Mutations in a nanobody modelled against a Rhizobiaceae response regulatory domain-containing protein

Target sequence: MTYKILIVEDQLLIALHIEDAVMALGHDVVGIAANSQDAMKYAQDCEIALVDVQLQDGITGPTIGAALAQSGATVLFMTANPDLLGEGVPGTLGVISKPIFDLELVGAIQFAADLRSGGDALAPERFKRFEN

Starting nanobody (VHH) sequence: EVQLVESGGGLVQAGGSLRLSCAASGFTVSTAPMTWYRQAPGKEREWVAAISASGRIYYADSVKGRFTISRDNSKNTVYLQMNSLKPEDTAVYYCNVLVSVGGGPLTEYWGQGTQVTVSS

Predicted starting complex, target first:
């Protein structure tokens, strides 16, 4: 399955590295957004969202992630600040801490895609799933 | 060890051109995205141009149409061709990479920068 993936990340090099991994796995990047306003433009177009917690407009990632999940996206967080998510964000899958290893990035994207396809899915070891 | 060395800066009159080079060692430039940033005196560092590992290219609005980023894999080097230079382009220019070496985590590296001065 090819999924439409939104990257919500304000550090350009990190966003481009994620984009390369998404495309290498055979998925489409619908956009790279650095703030809430830009991210929400893709809410009806994205099927999977990879979201950082701290962005150009502050700690808006959790709110963005919740809104995208409510619109039907499979949402996971990739952030240096996992503690800012506390017990988790309703409707979202979970979080993996930066710095990210290449195998973990690929594994996290595959995990989200496998869950959407209804198959068995294996999360990376450092992925913290939320209870929802 | 990852190293980035910028060169090609200098003094140029408005309307002129310069080509900056970012010579990389310790990794292969085609395997990681690389970005040019600049910092003018008293201002925050801002991104200028980027090239992804797969070769996708991005520019800041302020330089679009005037600057061209490129990559020469045989020399392990990324370039920034700067045309139609304006005094507002005066800054120290830095190249920047996020790369994993030796199976480690993605780590950010910066060069020392090269000065570009555009006189009116």
């Amino acid at each position: 399955m090819t999924y439409k993936i939104l990257i919500v990340e304000d550090q350009l090099l990190i966003a481009l590295h994620i984009e390369d991994a998404v495309m290498a796995l055979g998925h489409d990047v619908v956009g790279i957004a650095a703030n809430s306003q830009d991210a929400m433009k893709y809410a009806q177009d994205c099927e999977i969202a990879l979201v950082d917690v701290q962005l150009q407009d502050g700690i808006t990632g959790p709110t963005i992630g919740a809104a995208l999940a409510q619109s039907g996206a499979t949402v996971l967080f990739m952030t240096a600040n996992p503690d800012l998510l506390g017990e988790g964000v309703p409707g979202t899958l979970g979080v993996i801490s930066k710095p990210i290893f290449d195998l973990e990035l690929v594994g996290a994207i595959q995990f989200a895609a496998d869950l959407r396809s209804g198959g068995d899915a294996l999360a990376p070891e450092r992925f913290k799933r939320f209870e929802n | 060890e990852v190293q980035l060395v910028e060169s090609g800066g200098g003094l140029v009159q408005a309307g002129g051109s310069l080509r900056l080079s970012c010579a990389a060692s310790g990794f292969t430039v085609s395997t990681a995205p690389m970005t040019w940033y600049r910092q003018a005196p008293g201002k925050e560092r801002e991104w200028v141009a980027a090239i992804s590992a797969s070769g996708r290219i991005y520019y800041a609005d302020s330089v679009k149409g005037r600057f061209t980023i490129s990559r020469d894999n045989s020399k392990n080097t990324v370039y920034l061709q700067m045309n139609s230079l304006k005094p507002e382009d005066t800054a120290v220019y830095y190249c920047n990479v996020l790369v994993s070496v030796g199976g480690g985590p993605l780590t950010e590296y910066w060069g020392q920068g090269t000065q570009v001065t555009v006189s009116s």

The site on the target combines the helical residues L12, L13, I14, L16, H17, E19, D20, M23 and D102 with the loop residues Q11, I32, P99, I100 and F101. It offers a hydrophobic patch around L13 and L16, bordered by the acidic pair E19 and D20. Numbering runs sequentially along each chain rather than following an antibody scheme. All structures and all differences in binding described here come from computation, not experiment.

In the starting complex, nanobody P33 in CDR1 rests against target L13, L16 and H17, while T35 meets L13 and framework W47 meets L12. CDR2 faces the acidic pair through A53, S54, R56 and Y58. In CDR3, N96 and L98 lie over target L13, and P105 and L106 reach the target's P99–F101 loop. Mutations are always in the nanobody. Each variant is built from and compared with the reference, meaning the leading design at that point, initially the starting sequence.

The CDR3 mutations N96L and L98M together leave predicted binding essentially unchanged. L96 touches target L13 as the asparagine did, and M98 covers L13 and I14 as the leucine did. Elsewhere, nanobody S54 gains a backbone hydrogen bond to target D20. The new side chains reach no new partners, which may be why the added hydrophobicity brings no benefit. Neither is kept.

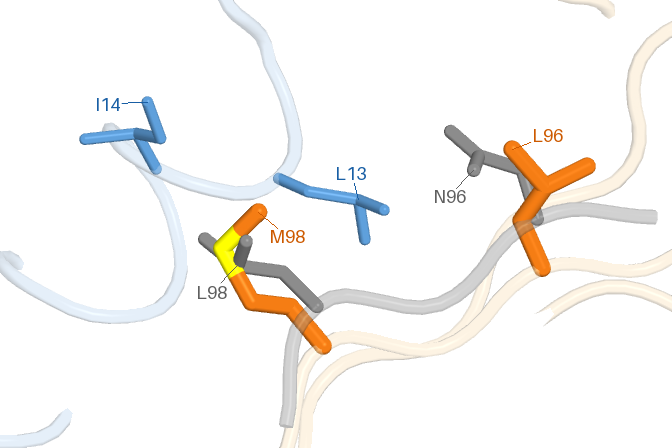
N96L and L98M beside target L13 and I14, with old side chains in gray, new ones in orange and target residues in blue. In every panel, a dashed line is a polar contact in that particular model; only those that persist from model to model count as bonds in the text.

The variant carrying V101L and G104E, also in CDR3, performs like the reference in silico. Position 101 has no persistent contact as either valine or leucine, and position 104 only grazes target F101 as either glycine or glutamate. The S54 backbone bond to target D20 appears again. Both positions seem too peripheral for these changes to register, and the reference stands.

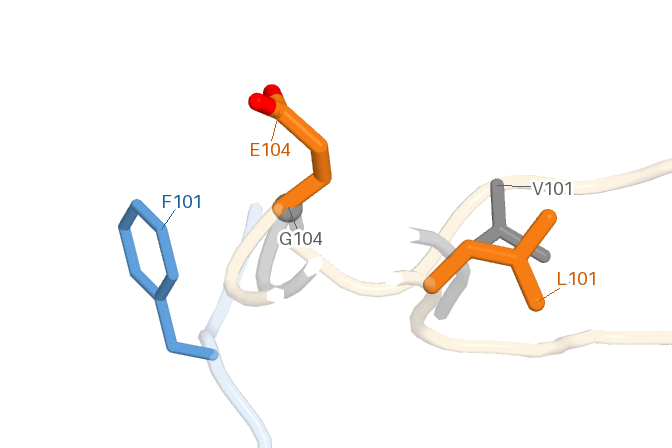
V101L and G104E, shown with target F101.

Combining L98N with S100T neither stabilizes nor destabilizes the predicted complex appreciably. The polar N98 retains target L13 but gives up I14. T100 lies against target D102 and hydrogen-bonds to it, where the serine made only a glancing contact. A hydrophobic loss and a polar gain may offset each other, or both may be minor. The pair is not retained.

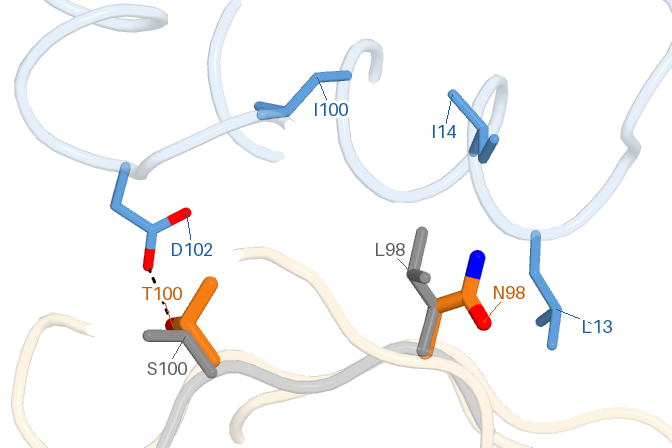
L98N and S100T with target L13, I14, I100 and D102.

Y58R, in CDR2, gives about as good a predicted binder as the reference. The tyrosine leans on target L16 and hydrogen-bonds to E19, while the arginine keeps the L16 contact and forms a salt bridge with E19. Both side chains can pair a nonpolar surface with a hydrogen-bonding tip, so they plausibly do the same job. Y58 stays.

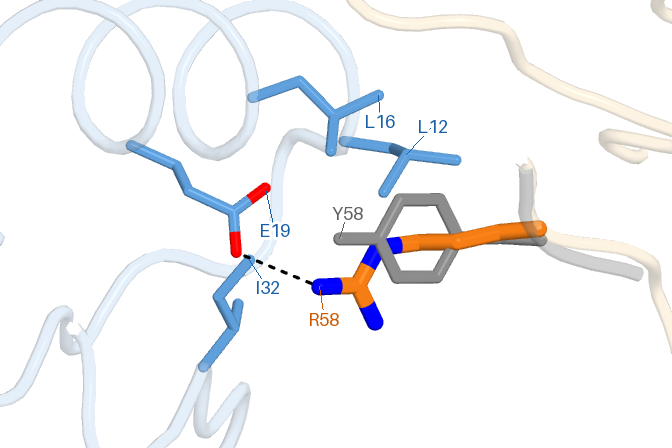
Y58R with target L12, L16, E19 and I32.

S54G in CDR2 together with E108F in CDR3 is predicted to stabilize the complex. Glycine replaces the serine's hydrogen bond to target D20 with one from the backbone, so that acid remains engaged. E108 had no lasting contact, whereas F108 settles against target L13 and I14. Covering these aliphatic side chains with an aromatic ring is a plausible source of the gain, although the variant does not separate the two mutations. It becomes the reference.

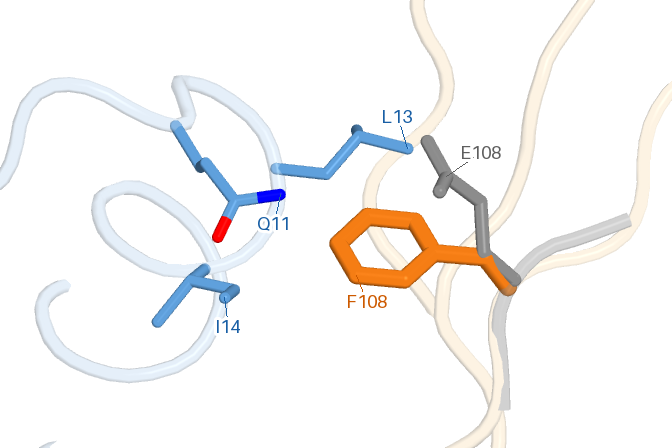
E108F with target Q11, L13 and I14.

Adding N96D and G104L in CDR3 yields a better predicted binder. The mutated residues' own contacts do not explain this: D96 touches target L13 as N96 did, and L104, like the glycine, only skims F101. Elsewhere, nanobody T35 now reaches target L12 and nanobody P105 reaches target I100. A small adjustment in the loop or in how the nanobody sits could be responsible, but it cannot be assigned to either mutation. Both are carried forward.

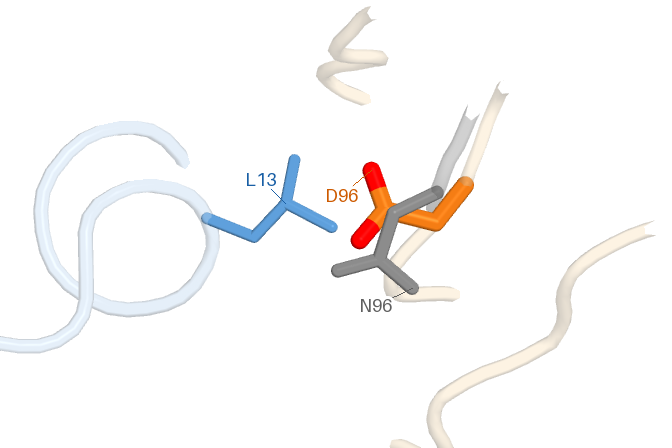
N96D beside target L13.

G103R makes no appreciable difference in silico. This CDR3 position has only marginal contact with target F101 before and after, and the arginine finds no acidic partner. A positive charge here seems to add little, despite the target's acidic character. The glycine is kept.

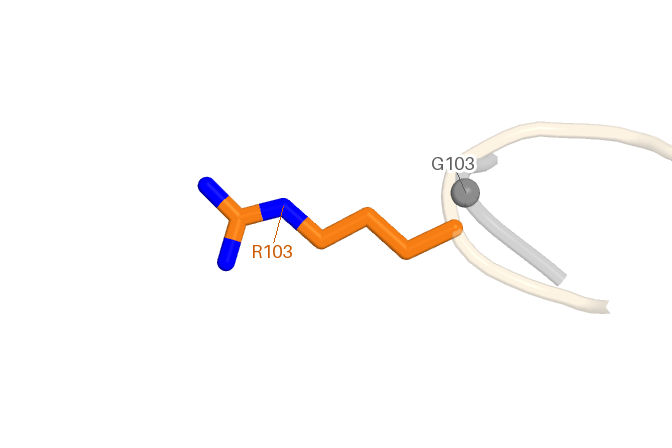
G103R, with no target residue near enough to be drawn.

Y58H, paired with the reversion D96N, underperforms the reference in silico. H58 still meets target L16 but loses the hydrogen bond to E19, probably because histidine is shorter than tyrosine or arginine, both of which reach that acid. N96 keeps the contact with target L13, while nanobody T35 loses L12. The lost hydrogen bond and the reversal of an accepted mutation could each contribute. Y58 and D96 remain.

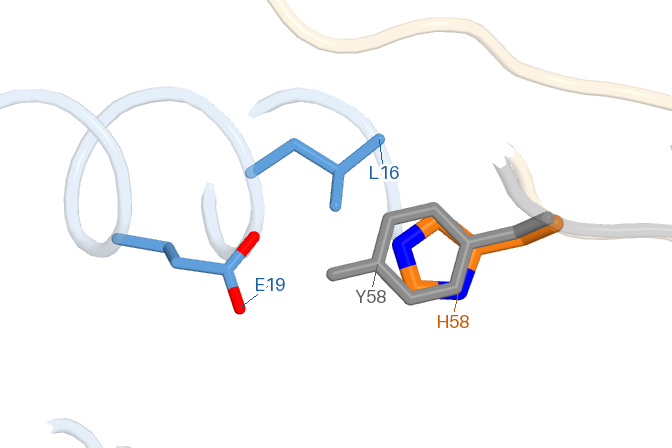
Y58H with target L16 and E19.

With T35M in CDR1 and S100T in CDR3, predicted binding holds level. The threonine at 35 touches both target L12 and L13, but the longer methionine touches only L13. T100 moves into closer contact with target D102, this time without a hydrogen bond, and nanobody A53 no longer rests against target D20. These small gains and losses may balance, and the reference is unchanged.

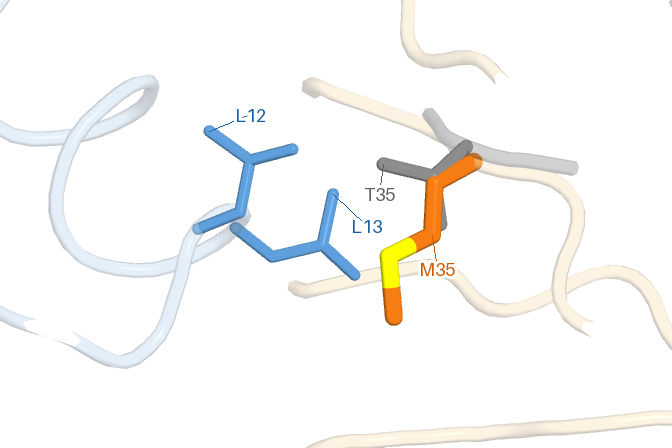
T35M with target L12 and L13.

The combination of S52M in CDR2 and S100R in CDR3 is a much poorer predicted binder. In the reference, S52 hydrogen-bonds to target D20 and S100 lies at the edge of D102. The variant cannot be placed reliably on the target, so its contacts are unknown. Methionine lacks the serine hydroxyl and may crowd the space beside D20, but the bulky arginine could also be at fault. Both mutations are discarded.

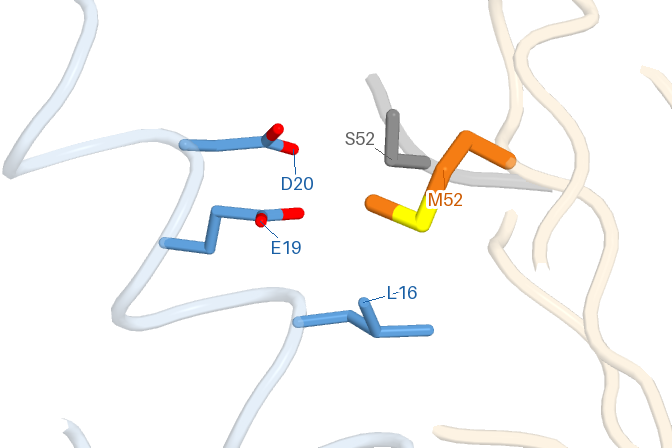
S52M with target L16, E19 and D20.

L98Y and F108P, both in CDR3, are together predicted to destabilize the complex. L98 by now contacts target L13, I14 and H17, and tyrosine preserves L13 and I14 but not H17. Proline at 108 loses the phenylalanine's hold on L13 and I14, and nanobody T35 again loses target L12. The result fits a useful role for F108, especially as position 98 accepted other residues in earlier variants, but a cost from the tyrosine cannot be excluded. Neither is adopted.

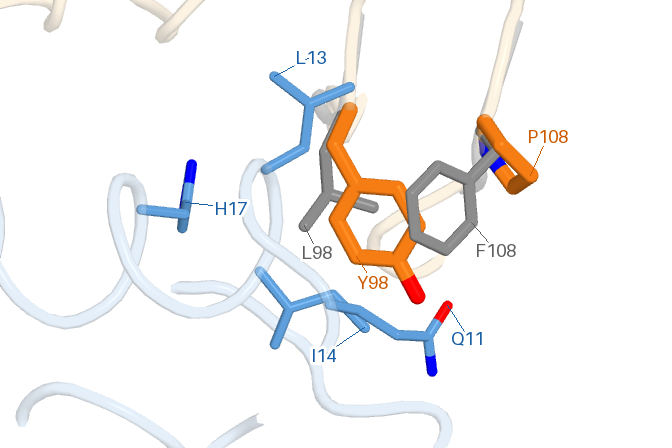
L98Y and F108P with target Q11, L13, I14 and H17.

The single CDR3 mutation L106P outperforms the reference in silico. The leucine contacts target H17 and I100 and shares a backbone-to-backbone hydrogen bond with I100. Proline, which has no amide hydrogen to donate, retains only the H17 contact. Nanobody P105 also loses target I100, while S100 gains a hydrogen bond to target D102. The contacts alone explain the improvement poorly, since a similar D102 bond came with no net gain in the L98N/S100T variant. One possibility is that consecutive prolines stiffen CDR3 in a shape suited to the site. This variant becomes the reference.

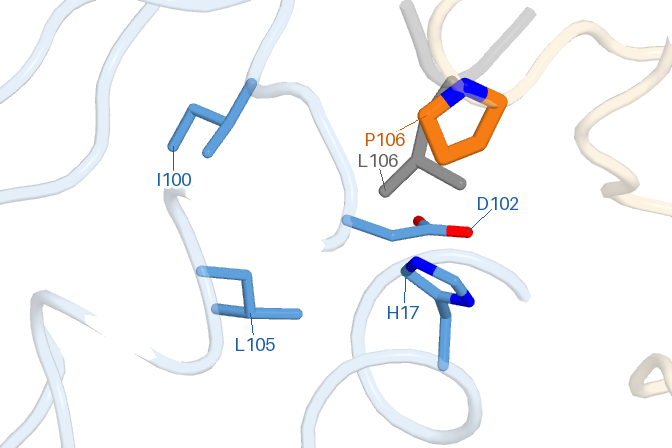
L106P with target H17, I100, D102 and L105.

Introducing S52K and Y58H into CDR2 is predicted to destabilize the complex severely. No dependable binding geometry emerges in place of the reference's hydrogen bonds from S52 to target D20 and from Y58 to E19. Y58H appeared earlier in a variant with a milder loss, which casts suspicion on S52K, though the backgrounds differ. Lysine complements D20 in charge but may be too long for the serine's place. The reference is retained.

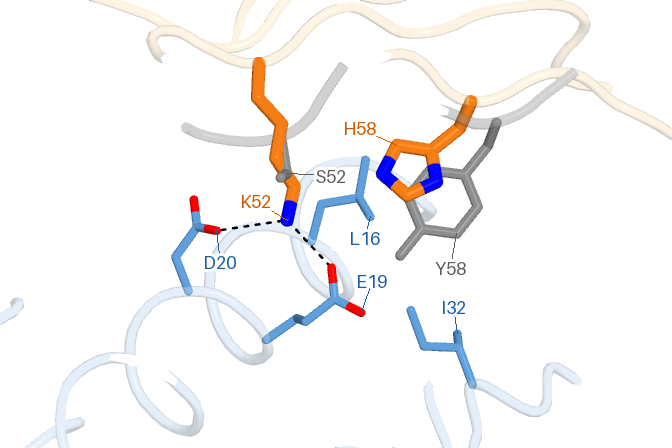
S52K and Y58H with target L16, E19, D20 and I32.

P33I in CDR1 with S52R in CDR2 underperforms by a wide margin in silico. The mutations replace the proline that lies against target L13, L16 and H17 and the serine that bonds to D20, and the resulting model is too uncertain to assign contacts. Methionine, lysine and arginine at 52 have now each accompanied a large predicted loss, suggesting little room there regardless of charge. None was tested alone, however, and the branched I33 may also interfere. The pair is dropped.

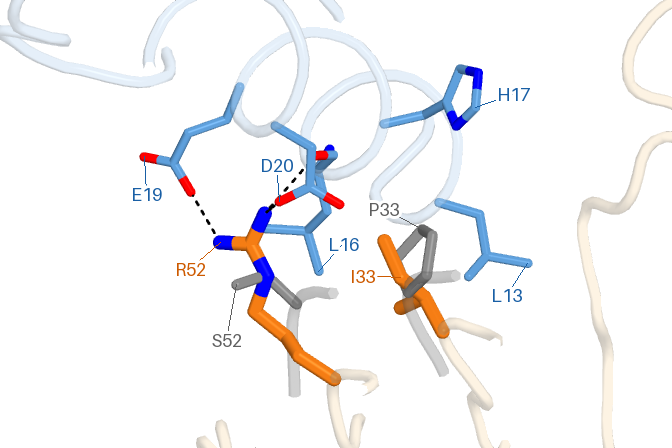
P33I and S52R with target L13, L16, H17, E19 and D20.

P33A on its own is neither a better nor a poorer predicted binder. The smaller alanine keeps target L16 but no longer reaches L13 or H17. Other nanobody residues, including L98, cover these in the reference, which may explain the tolerance. Proline thus appears dispensable here, although this does not show that a larger residue would fit. P33 is kept.

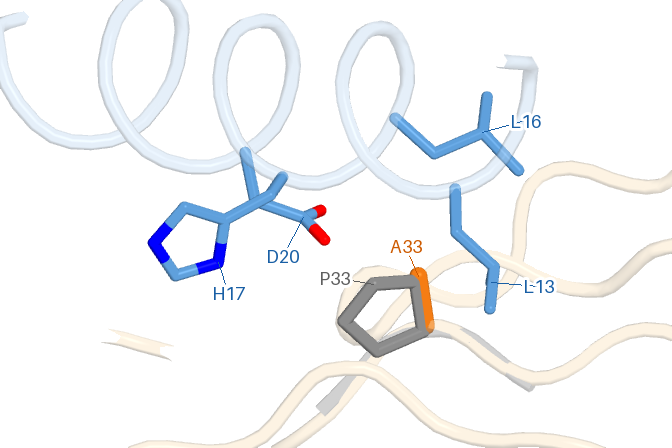
P33A with target L13, L16, H17 and D20.

The best design overall carries S54G, N96D, G104L, L106P and E108F. It is a far better predicted binder than the starting nanobody, and its interface is modelled with confidence.

Final nanobody sequence: EVQLVESGGGLVQAGGSLRLSCAASGFTVSTAPMTWYRQAPGKEREWVAAISAGGRIYYADSVKGRFTISRDNSKNTVYLQMNSLKPEDTAVYYCDVLVSVGGLPPTFYWGQGTQVTVSS

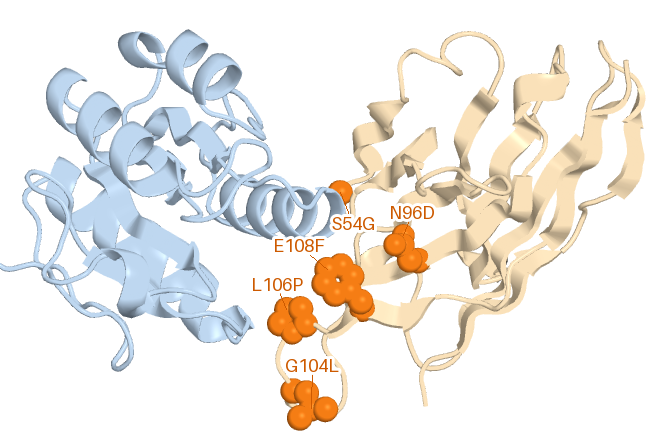
The whole final complex, with the target in pale blue, the nanobody in pale orange and the side chains that differ from the start as orange spheres.

The predictions favor a binder that covers the target's hydrophobic patch while supplying well-placed hydrogen bonds to its acidic border. Nanobody L98 and F108 provide nonpolar side chains over target L13 and I14, T35 and W47 meet L12, and a compact proline or alanine at 33 meets L16. Target D20 is engaged by a run of small CDR2 residues, through the S52 hydroxyl and the backbone of A53 and G54, while R56 forms salt bridges with both E19 and D20. Position 58 appears to need a side chain, such as tyrosine or arginine, that can lie along target L16 and still reach E19.

In CDR3, the models favor proline at 106 against target H17, with P105 against target P99 and F101 and S100 bonded to D102. D96 and L104 are supported only as a pair. Extra bulk or charge at the peripheral positions 101 and 103 brings no predicted benefit. The changes to avoid, all judged from paired mutations, are long side chains at 52 above all, followed by histidine at 58 and loss of the aromatic ring at 108.